Biochemist: How does a nanobody grip a mostly helical site where greasy side chains sit beside a cluster of carboxylates? The target is the transcription antitermination protein NusB from Mycoplasma.

Target sequence: MSQTKSRMNVINVIYIAELTGEELTKFNIREDYDLSENELKALDWIIEKNLLLKKLITKFTKDSWKWERIAPLERAMLIFGAFELSFRDKKIVINEIVILAKKYIYEESYKFINAILDKVADYYESKKQN

Starting nanobody, numbered sequentially rather than by an antibody scheme: QVQLVESGGGLVQPGGSLRLSCAASGFTLSSYGMYWVRQAPGKGPEWLSHMSKSGTTIKYTDSVKGRFTISRDNAKNTLYLQMNSLKPDDTAVYYCVAIRLRATLESYWGQGTQVTVSS

Predicted structure:
């Protein structure tokens, strides 16, 4: 399975949760979906850090709009991107997420996703220097 | 040909009950996570209830918890929503939705059935 395919599998699980309003749990992802061990490990981490990831992303949104006004698929890509940026090269992560955003979101949403993930990456880099 | 067809909607007085059916053809319901979703005029969709593909996990949104019951008859390949203690705020078009993630994300929506709760 390609890494791009695995990224999209994880993003789709997050997307379903954001779309339906259901909270992800370690039990539900194993019951509901046929995921690889690496995909499950990624989701276990994302579930554990979900509130922190959302808080970090919303730190860099520019308007008075609440998290709920961001489309569910955009939220999913942002959450996954913020997760992957915590341990993977900025150029790789942002490029891969933008490719997926262009493929699955017809509007200019990839620009929004790119801008927010750039700021998240800069935040992580500033923390590493200390 | 994959299809979901909802039925059982109608006009009912507050406090009344309705049972919605969602008949699936072209696929097996127990291979999918099944959902009930409603949409009132001028509002976004509200995801009301979920039954996992195994049927062992069932969830409800707070606004319907205790009043609505999701169930499934695998022999008839049909999903149900029993709606009790109906309120005017329950007025909406009700959809069943099937979602599965395998090679790709699959989602199928029925055409919807109107429920109107009015005195």
């Amino acid at each position: 399975m390609s890494q791009t395919k695995s990224r999209m599998n994880v993003i789709n699980v997050i997307y379903i949760a954001e779309l339906t309003g259901e909270e992800l749990t370690k039990f539900n992802i194993r019951e509901d979906y046929d995921l690889s061990e690496n995909e499950l490990k990624a989701l276990d981490w994302i579930i554990e850090k979900n509130l922190l990831l959302k808080k970090l992303i919303t730190k860099f949104t520019k308007d008075s709009w609440k998290w709920e006004r961001i489309a569910p698929l955009e939220r999913a890509m942002l959450i996954f991107g913020a997760f992957e940026l915590s341990f993977r090269d900025k150029k790789i992560v942002i490029n891969e997420i933008v490719i997926l955003a262009k493929k699955y979101i017809y509007e200019e949403s990839y620009k929004f996703i790119n801008a927010i993930l750039d700021k998240v990456a800069d935040y992580y880099e500033s923390k590493k220097q200390n | 040909q994959v299809q979901l067809v909802e039925s059982g909607g109608g006009l009912v007085q507050p406090g009344g009950s309705l049972r919605l059916s969602c008949a699936a053809s072209g696929f097996t319901l127990s291979s999918y996570g099944m959902y009930w979703v409603r949409q009132a005029p001028g509002k976004g969709p509200e995801w009301l209830s979920h039954m996992s593909k195994s049927g062992t996990t069932i969830k409800y949104t707070d606004s319907v918890k205790g009043r609505f019951t999701i169930s499934r008859d695998n022999a008839k390949n049909t999903l149900y929503l029993q709606m009790n203690s109906l309120k005017p705020d329950d007025t909406a078009v009700y959809y069943c939705v099937a979602i599965r993630l395998r090679a790709t994300l699959e989602s199928y929506w029925g055409q919807g059935t109107q429920v109107t709760v009015s005195s």

Structural biologist: It has to cover hydrocarbon while giving polar groups partners to replace water. Every structure and outcome here is computed, not measured.

Biochemist: Is a nanobody with Tyr35 to His and Thr57 to Arg likely to gain or lose affinity?

Structural biologist: It is predicted to lose a great deal. In CDR1, His35 keeps tyrosine's contact with target Thr20. In CDR2, Arg57 trades a hydrogen bond to target Glu31 for one to Asn28, plus salt bridges to Glu31 and Asp32. These attractive contacts don't explain the loss.

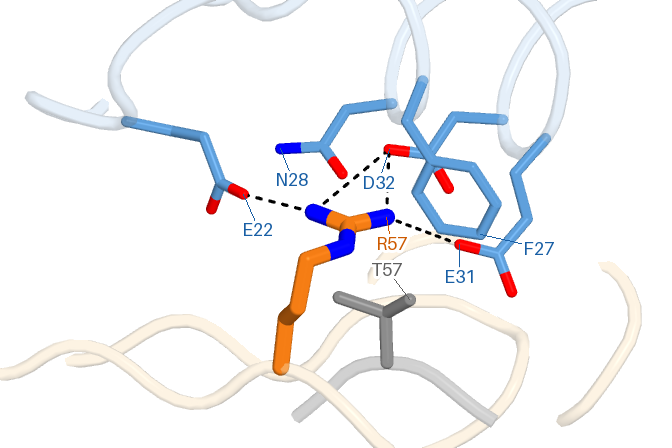
Thr57 to Arg near target Asn28, Glu31 and Asp32, with the old side chain gray, the new orange and target residues blue. The close-ups each come from a single predicted structure, whose polar contacts are dashed; the discussion ignores those that don't recur across predictions.

Biochemist: Thr57 to Ser with Leu101 to Asn: tighter, looser or the same?

Structural biologist: Much looser, by prediction. Leu101 in CDR3 lies against target Asn9, Asn12 and Tyr33, and an amide may replace that packing poorly. The variant has no reliable placement, so its contacts are unknown.

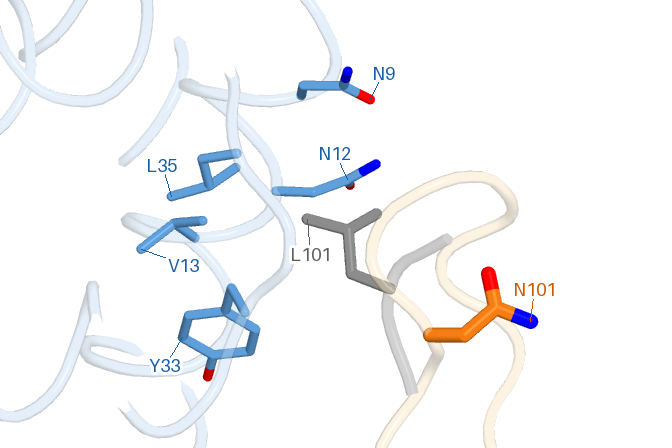
Leu101 to Asn, overlaid on the earlier pose, near target Asn9, Asn12 and Tyr33.

Biochemist: Do His50 to Tyr and Thr57 to Asn compromise binding?

Structural biologist: Yes, severely, in the model. Tyr50 still touches target Glu22, but its hydrogen bond moves from there to Asp32. Asn57 loses the bond to target Glu31, and framework Trp47 loses its bond to the target's Leu19 backbone. The larger ring may shift the nanobody.

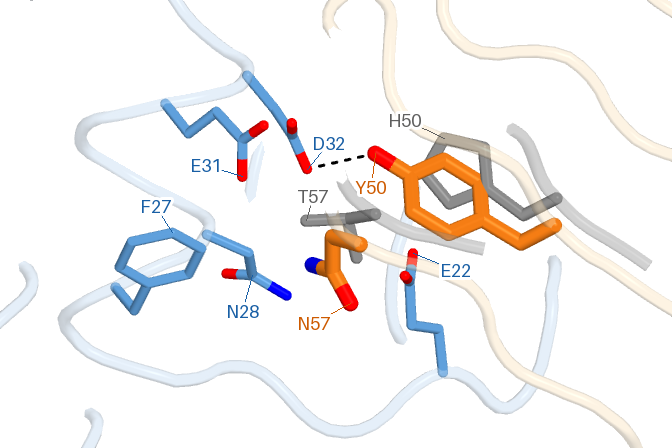
His50 to Tyr and Thr57 to Asn near target Glu22, Glu31 and Asp32.

Biochemist: Would Arg102 to Ser with Glu106 to Leu bind any differently?

Structural biologist: Yes, far more weakly, as predicted here. Arg102 only grazes the target and Glu106 has no lasting contact, yet the variant cannot be placed confidently. These charged residues might support CDR3's shape.

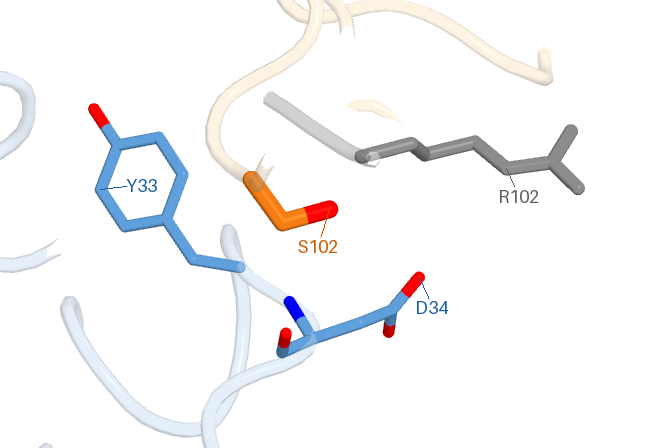
Arg102 to Ser, overlaid on the earlier pose, near target Tyr33 and Asp34.

Biochemist: How do you rate Thr56 to Leu with Thr104 to Gly?

Structural biologist: Beneficial, the prediction says, so both carry forward in the best design so far. Leu56 gives up a hydrogen bond to target Glu31, Gly104 loses a faint touch on target Lys5, and the binder's Ala103 backbone also lets go of that lysine. Those losses don't explain the gain, though glycine may relax the loop.

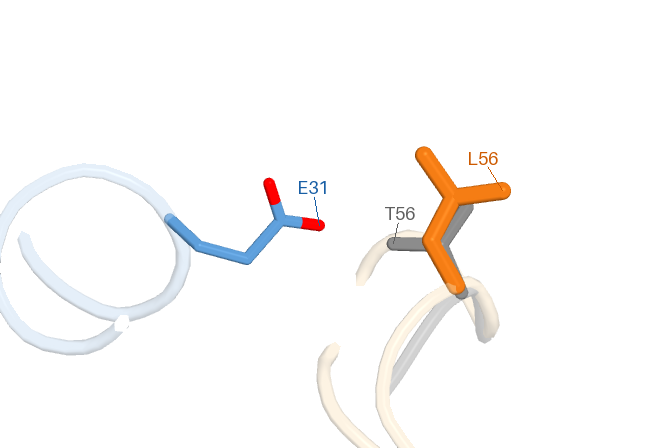
Thr56 to Leu beside target Glu31.

Biochemist: From there, should Thr57 to His with Leu101 to Phe gain or lose affinity?

Structural biologist: A large loss is expected. Thr57 now only skims the target, whereas His57 meets its Phe27 and hydrogen-bonds to Glu31. But Phe101 loses target Asn9, and the binder's Leu105 loses target Asn12, suggesting that the ring disturbs CDR3's fit.

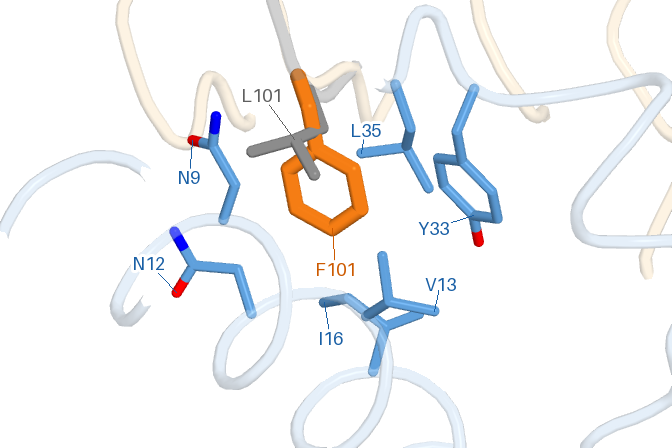
Leu101 to Phe near target Asn9, Asn12 and Tyr33.

Biochemist: Your verdict on Lys53 to Tyr with Thr57 to Leu?

Structural biologist: Much looser, as modelled. Glancing contacts become packing, Tyr53 against target Glu31 and Asp32, and Leu57 against target Asn28. Covering polar groups without hydrogen bonding to them may cost more than it returns.

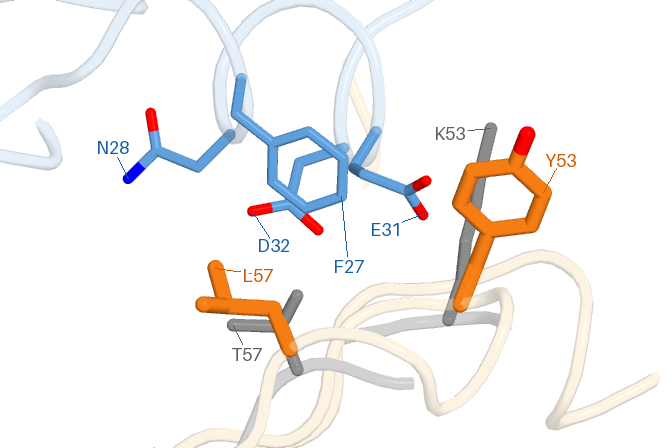
Lys53 to Tyr and Thr57 to Leu near target Asn28, Glu31 and Asp32.

Biochemist: Does Thr28 to Pro with Glu106 to Leu compromise binding?

Structural biologist: Yes, predicted binding falls steeply. Neither original residue holds the target steadily, and the variant's position is uncertain. Both designs containing Leu106 fare badly, which casts suspicion on that mutation without isolating it.

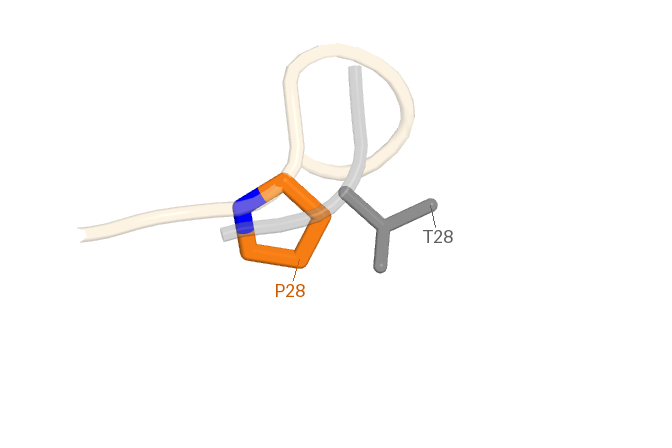
Thr28 to Pro, with no target residue close enough to draw.

Biochemist: Would Ser52 to Thr with Thr57 to Ile change binding?

Structural biologist: Yes, it is computed to weaken. Where the originals brush the surface, Thr52 presses on target Asp32, and Ile57 on target Asn28 and Glu31. Again, added hydrocarbon may suit these carboxylates poorly.

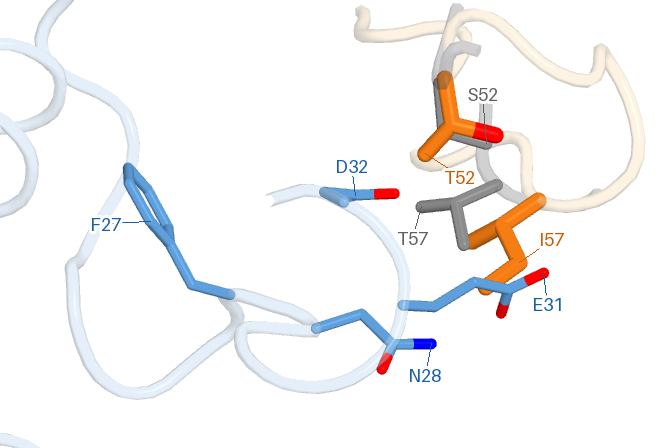
Ser52 to Thr and Thr57 to Ile near target Asn28, Glu31 and Asp32.

Biochemist: How would you rate Lys53 to Ser with Leu56 to Ile?

Structural biologist: Neutral, by prediction, and neither is kept. Ser53 grazes target Glu31 much as lysine does, while Ile56 settles against target Phe27. Lysine seems to contribute little here, unless the two effects cancel.

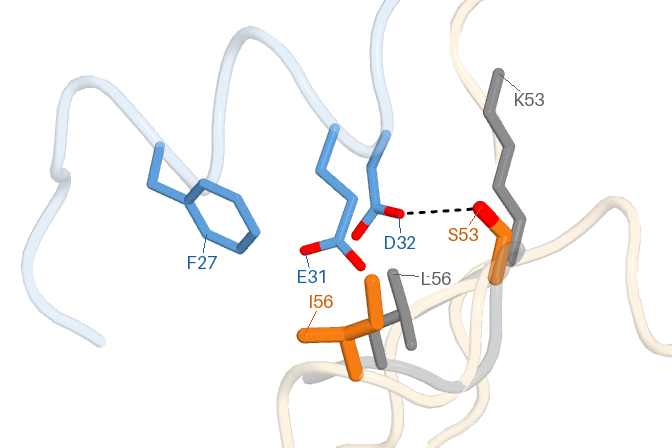
Lys53 to Ser and Leu56 to Ile near target Phe27, Glu31 and Asp32.

Biochemist: Is affinity likely to rise or fall with Ser52 to Asn and Leu105 to His?

Structural biologist: It is expected to fall sharply. Leu105 rests on target Asn12, Tyr15 and Ile16, a largely hydrophobic patch that probably suits leucine better than polar imidazole. No trustworthy pose emerges to check that.

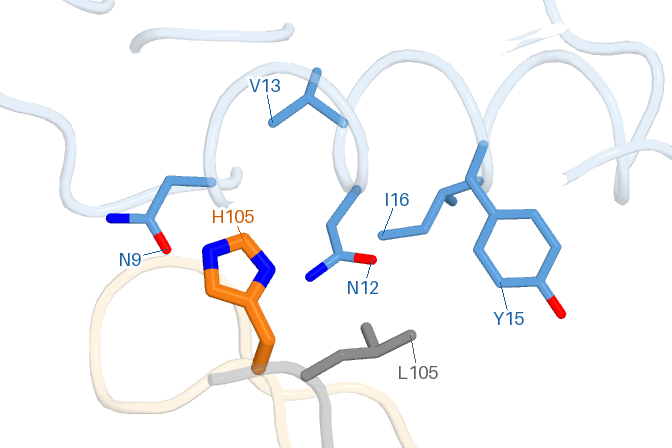
Leu105 to His, overlaid on the earlier pose, near target Asn12, Tyr15 and Ile16.

Biochemist: Lys59 to Tyr with Leu105 to Gln: tighter, looser or unchanged?

Structural biologist: Far looser in the prediction. Gln105 hydrogen-bonds to target Asn12 but abandons Tyr15 and Ile16, and the binder's Leu101 loses target Asn9. New CDR2 contacts, including Tyr59 against target Glu22, apparently cannot replace that packing.

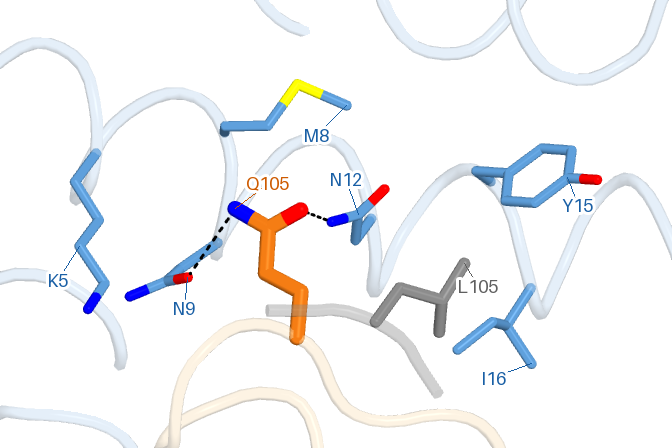
Leu105 to Gln near target Asn12, Tyr15 and Ile16.

Biochemist: Do Tyr35 to Phe and Ser54 to Asn compromise the best design so far?

Structural biologist: Yes, modelled binding weakens. Phe35 still contacts target Thr20, but Asn54 loses serine's hydrogen bond to target Glu31. Either missing hydroxyl could matter.

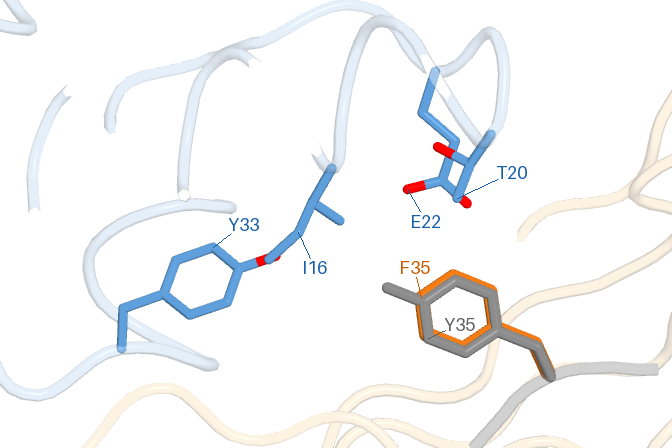
Tyr35 to Phe near target Ile16, Thr20 and Glu22.

Biochemist: Would Gly33 to Ala with Lys53 to Arg bind differently?

Structural biologist: Yes, more strongly by prediction, and both carry forward. Ala33 reaches target Asp32, where glycine makes no steady contact. Unlike the loosely engaged lysine, Arg53 hydrogen-bonds to the target backbone at Glu31 and Asp32, lies against Tyr33 and forms a salt bridge with Asp34. The binder's His50 also gains a bond to target Asp32. Arginine's broad, donor-rich guanidinium plausibly suits this acidic stretch, though alanine may share the credit.

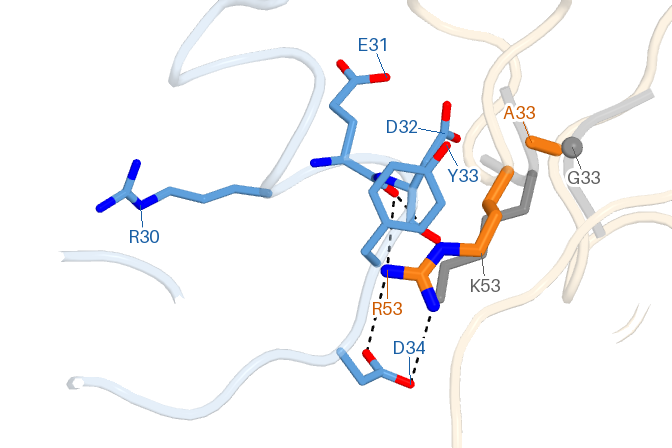
Gly33 to Ala and Lys53 to Arg near target Glu31, Asp32, Tyr33 and Asp34.

Biochemist: On that background, how do Tyr35 to Trp and Leu101 to Phe rate?

Structural biologist: Very harmful, the model suggests. Both keep their old contacts, with Trp35 adding target Ile16 and Phe101 adding target Leu35. The contacts don't explain the loss, but the rings may be too bulky.

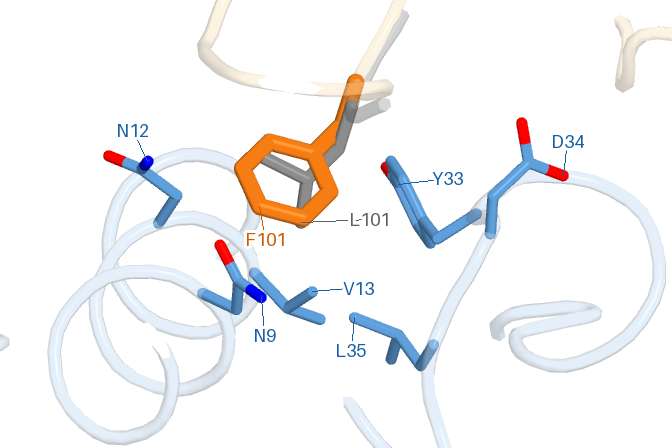
Leu101 to Phe near target Asn12, Tyr33 and Leu35.

Biochemist: Should Tyr35 to Thr with Lys59 to Gln gain or lose affinity?

Structural biologist: A heavy loss is predicted. The mutations remove the ring against target Thr20 and the charge that now pairs with target Glu22. Either could matter, but there is no dependable pose to inspect.

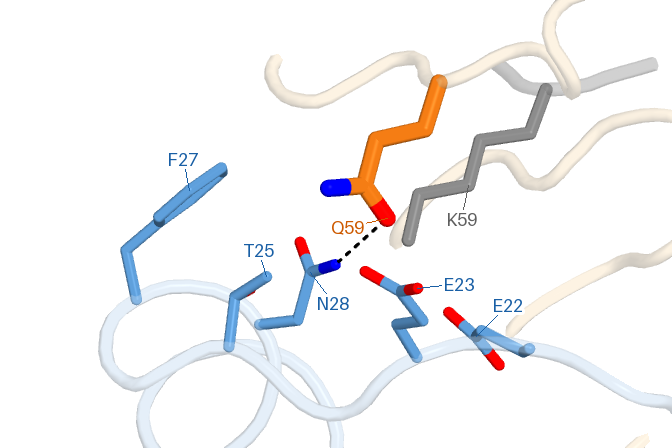
Lys59 to Gln near target Glu22 and Glu23.

Biochemist: Your verdict on Thr57 to Ser with Ser107 to Met?

Structural biologist: Tighter, as computed, and both are kept. Ser57 hydrogen-bonds to target Asn28 instead of Glu31. Met107 reaches target Leu19, which serine does not, plausibly extending CDR3's hydrophobic contact. Ser57's presence here also hints that Asn101 is the liability in their earlier pairing.

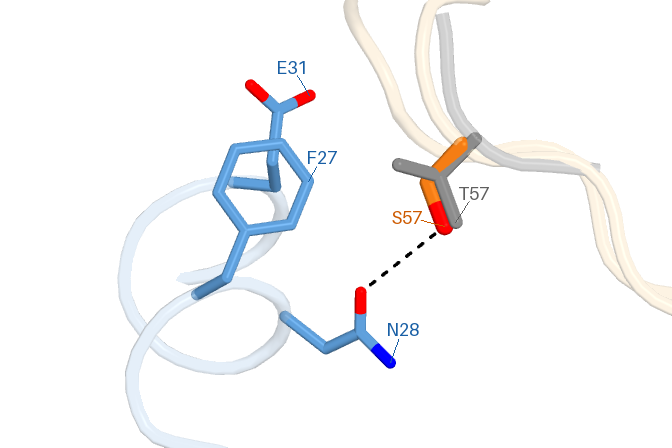
Thr57 to Ser near target Phe27, Asn28 and Glu31.

Biochemist: Which design is best overall?

Structural biologist: That one, combining Gly33 to Ala, Lys53 to Arg, Thr56 to Leu, Thr57 to Ser, Thr104 to Gly and Ser107 to Met. It is predicted to bind far better than the start, with a confidently modelled interface.

Final sequence: QVQLVESGGGLVQPGGSLRLSCAASGFTLSSYAMYWVRQAPGKGPEWLSHMSRSGLSIKYTDSVKGRFTISRDNAKNTLYLQMNSLKPDDTAVYYCVAIRLRAGLEMYWGQGTQVTVSS

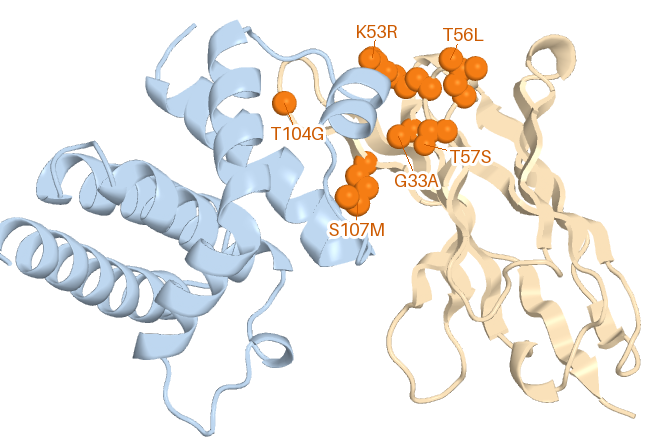
The final complex, with the target pale blue, the binder pale orange and side chains that differ from the start as orange spheres.

Biochemist: So what does this target want from a binder?

Structural biologist: The predictions favor nonaromatic, hydrophobic side chains in CDR3: Ile99 on target Ile16, Leu101 on target Asn9, Asn12 and Tyr33, Leu105 on target Tyr15 and Ile16, and Met107 on target Leu19. Alongside, they keep the binder's aromatic Tyr35 and Trp47 against target Thr20.

For the target's acidic residues and Asn28, they favor hydrogen-bond donors in CDR2: His50, Arg53 and small hydroxyls at 52, 54 and 57, with CDR1's compact Ala33 nearby.

They disfavor polar replacements at binder positions 101 and 105, phenylalanine at 101, larger side chains at 52 and 57, and replacing Tyr35 or Glu106. Because the mutations come in pairs, each preference is an inference, and extra contact alone is no sign of a better design.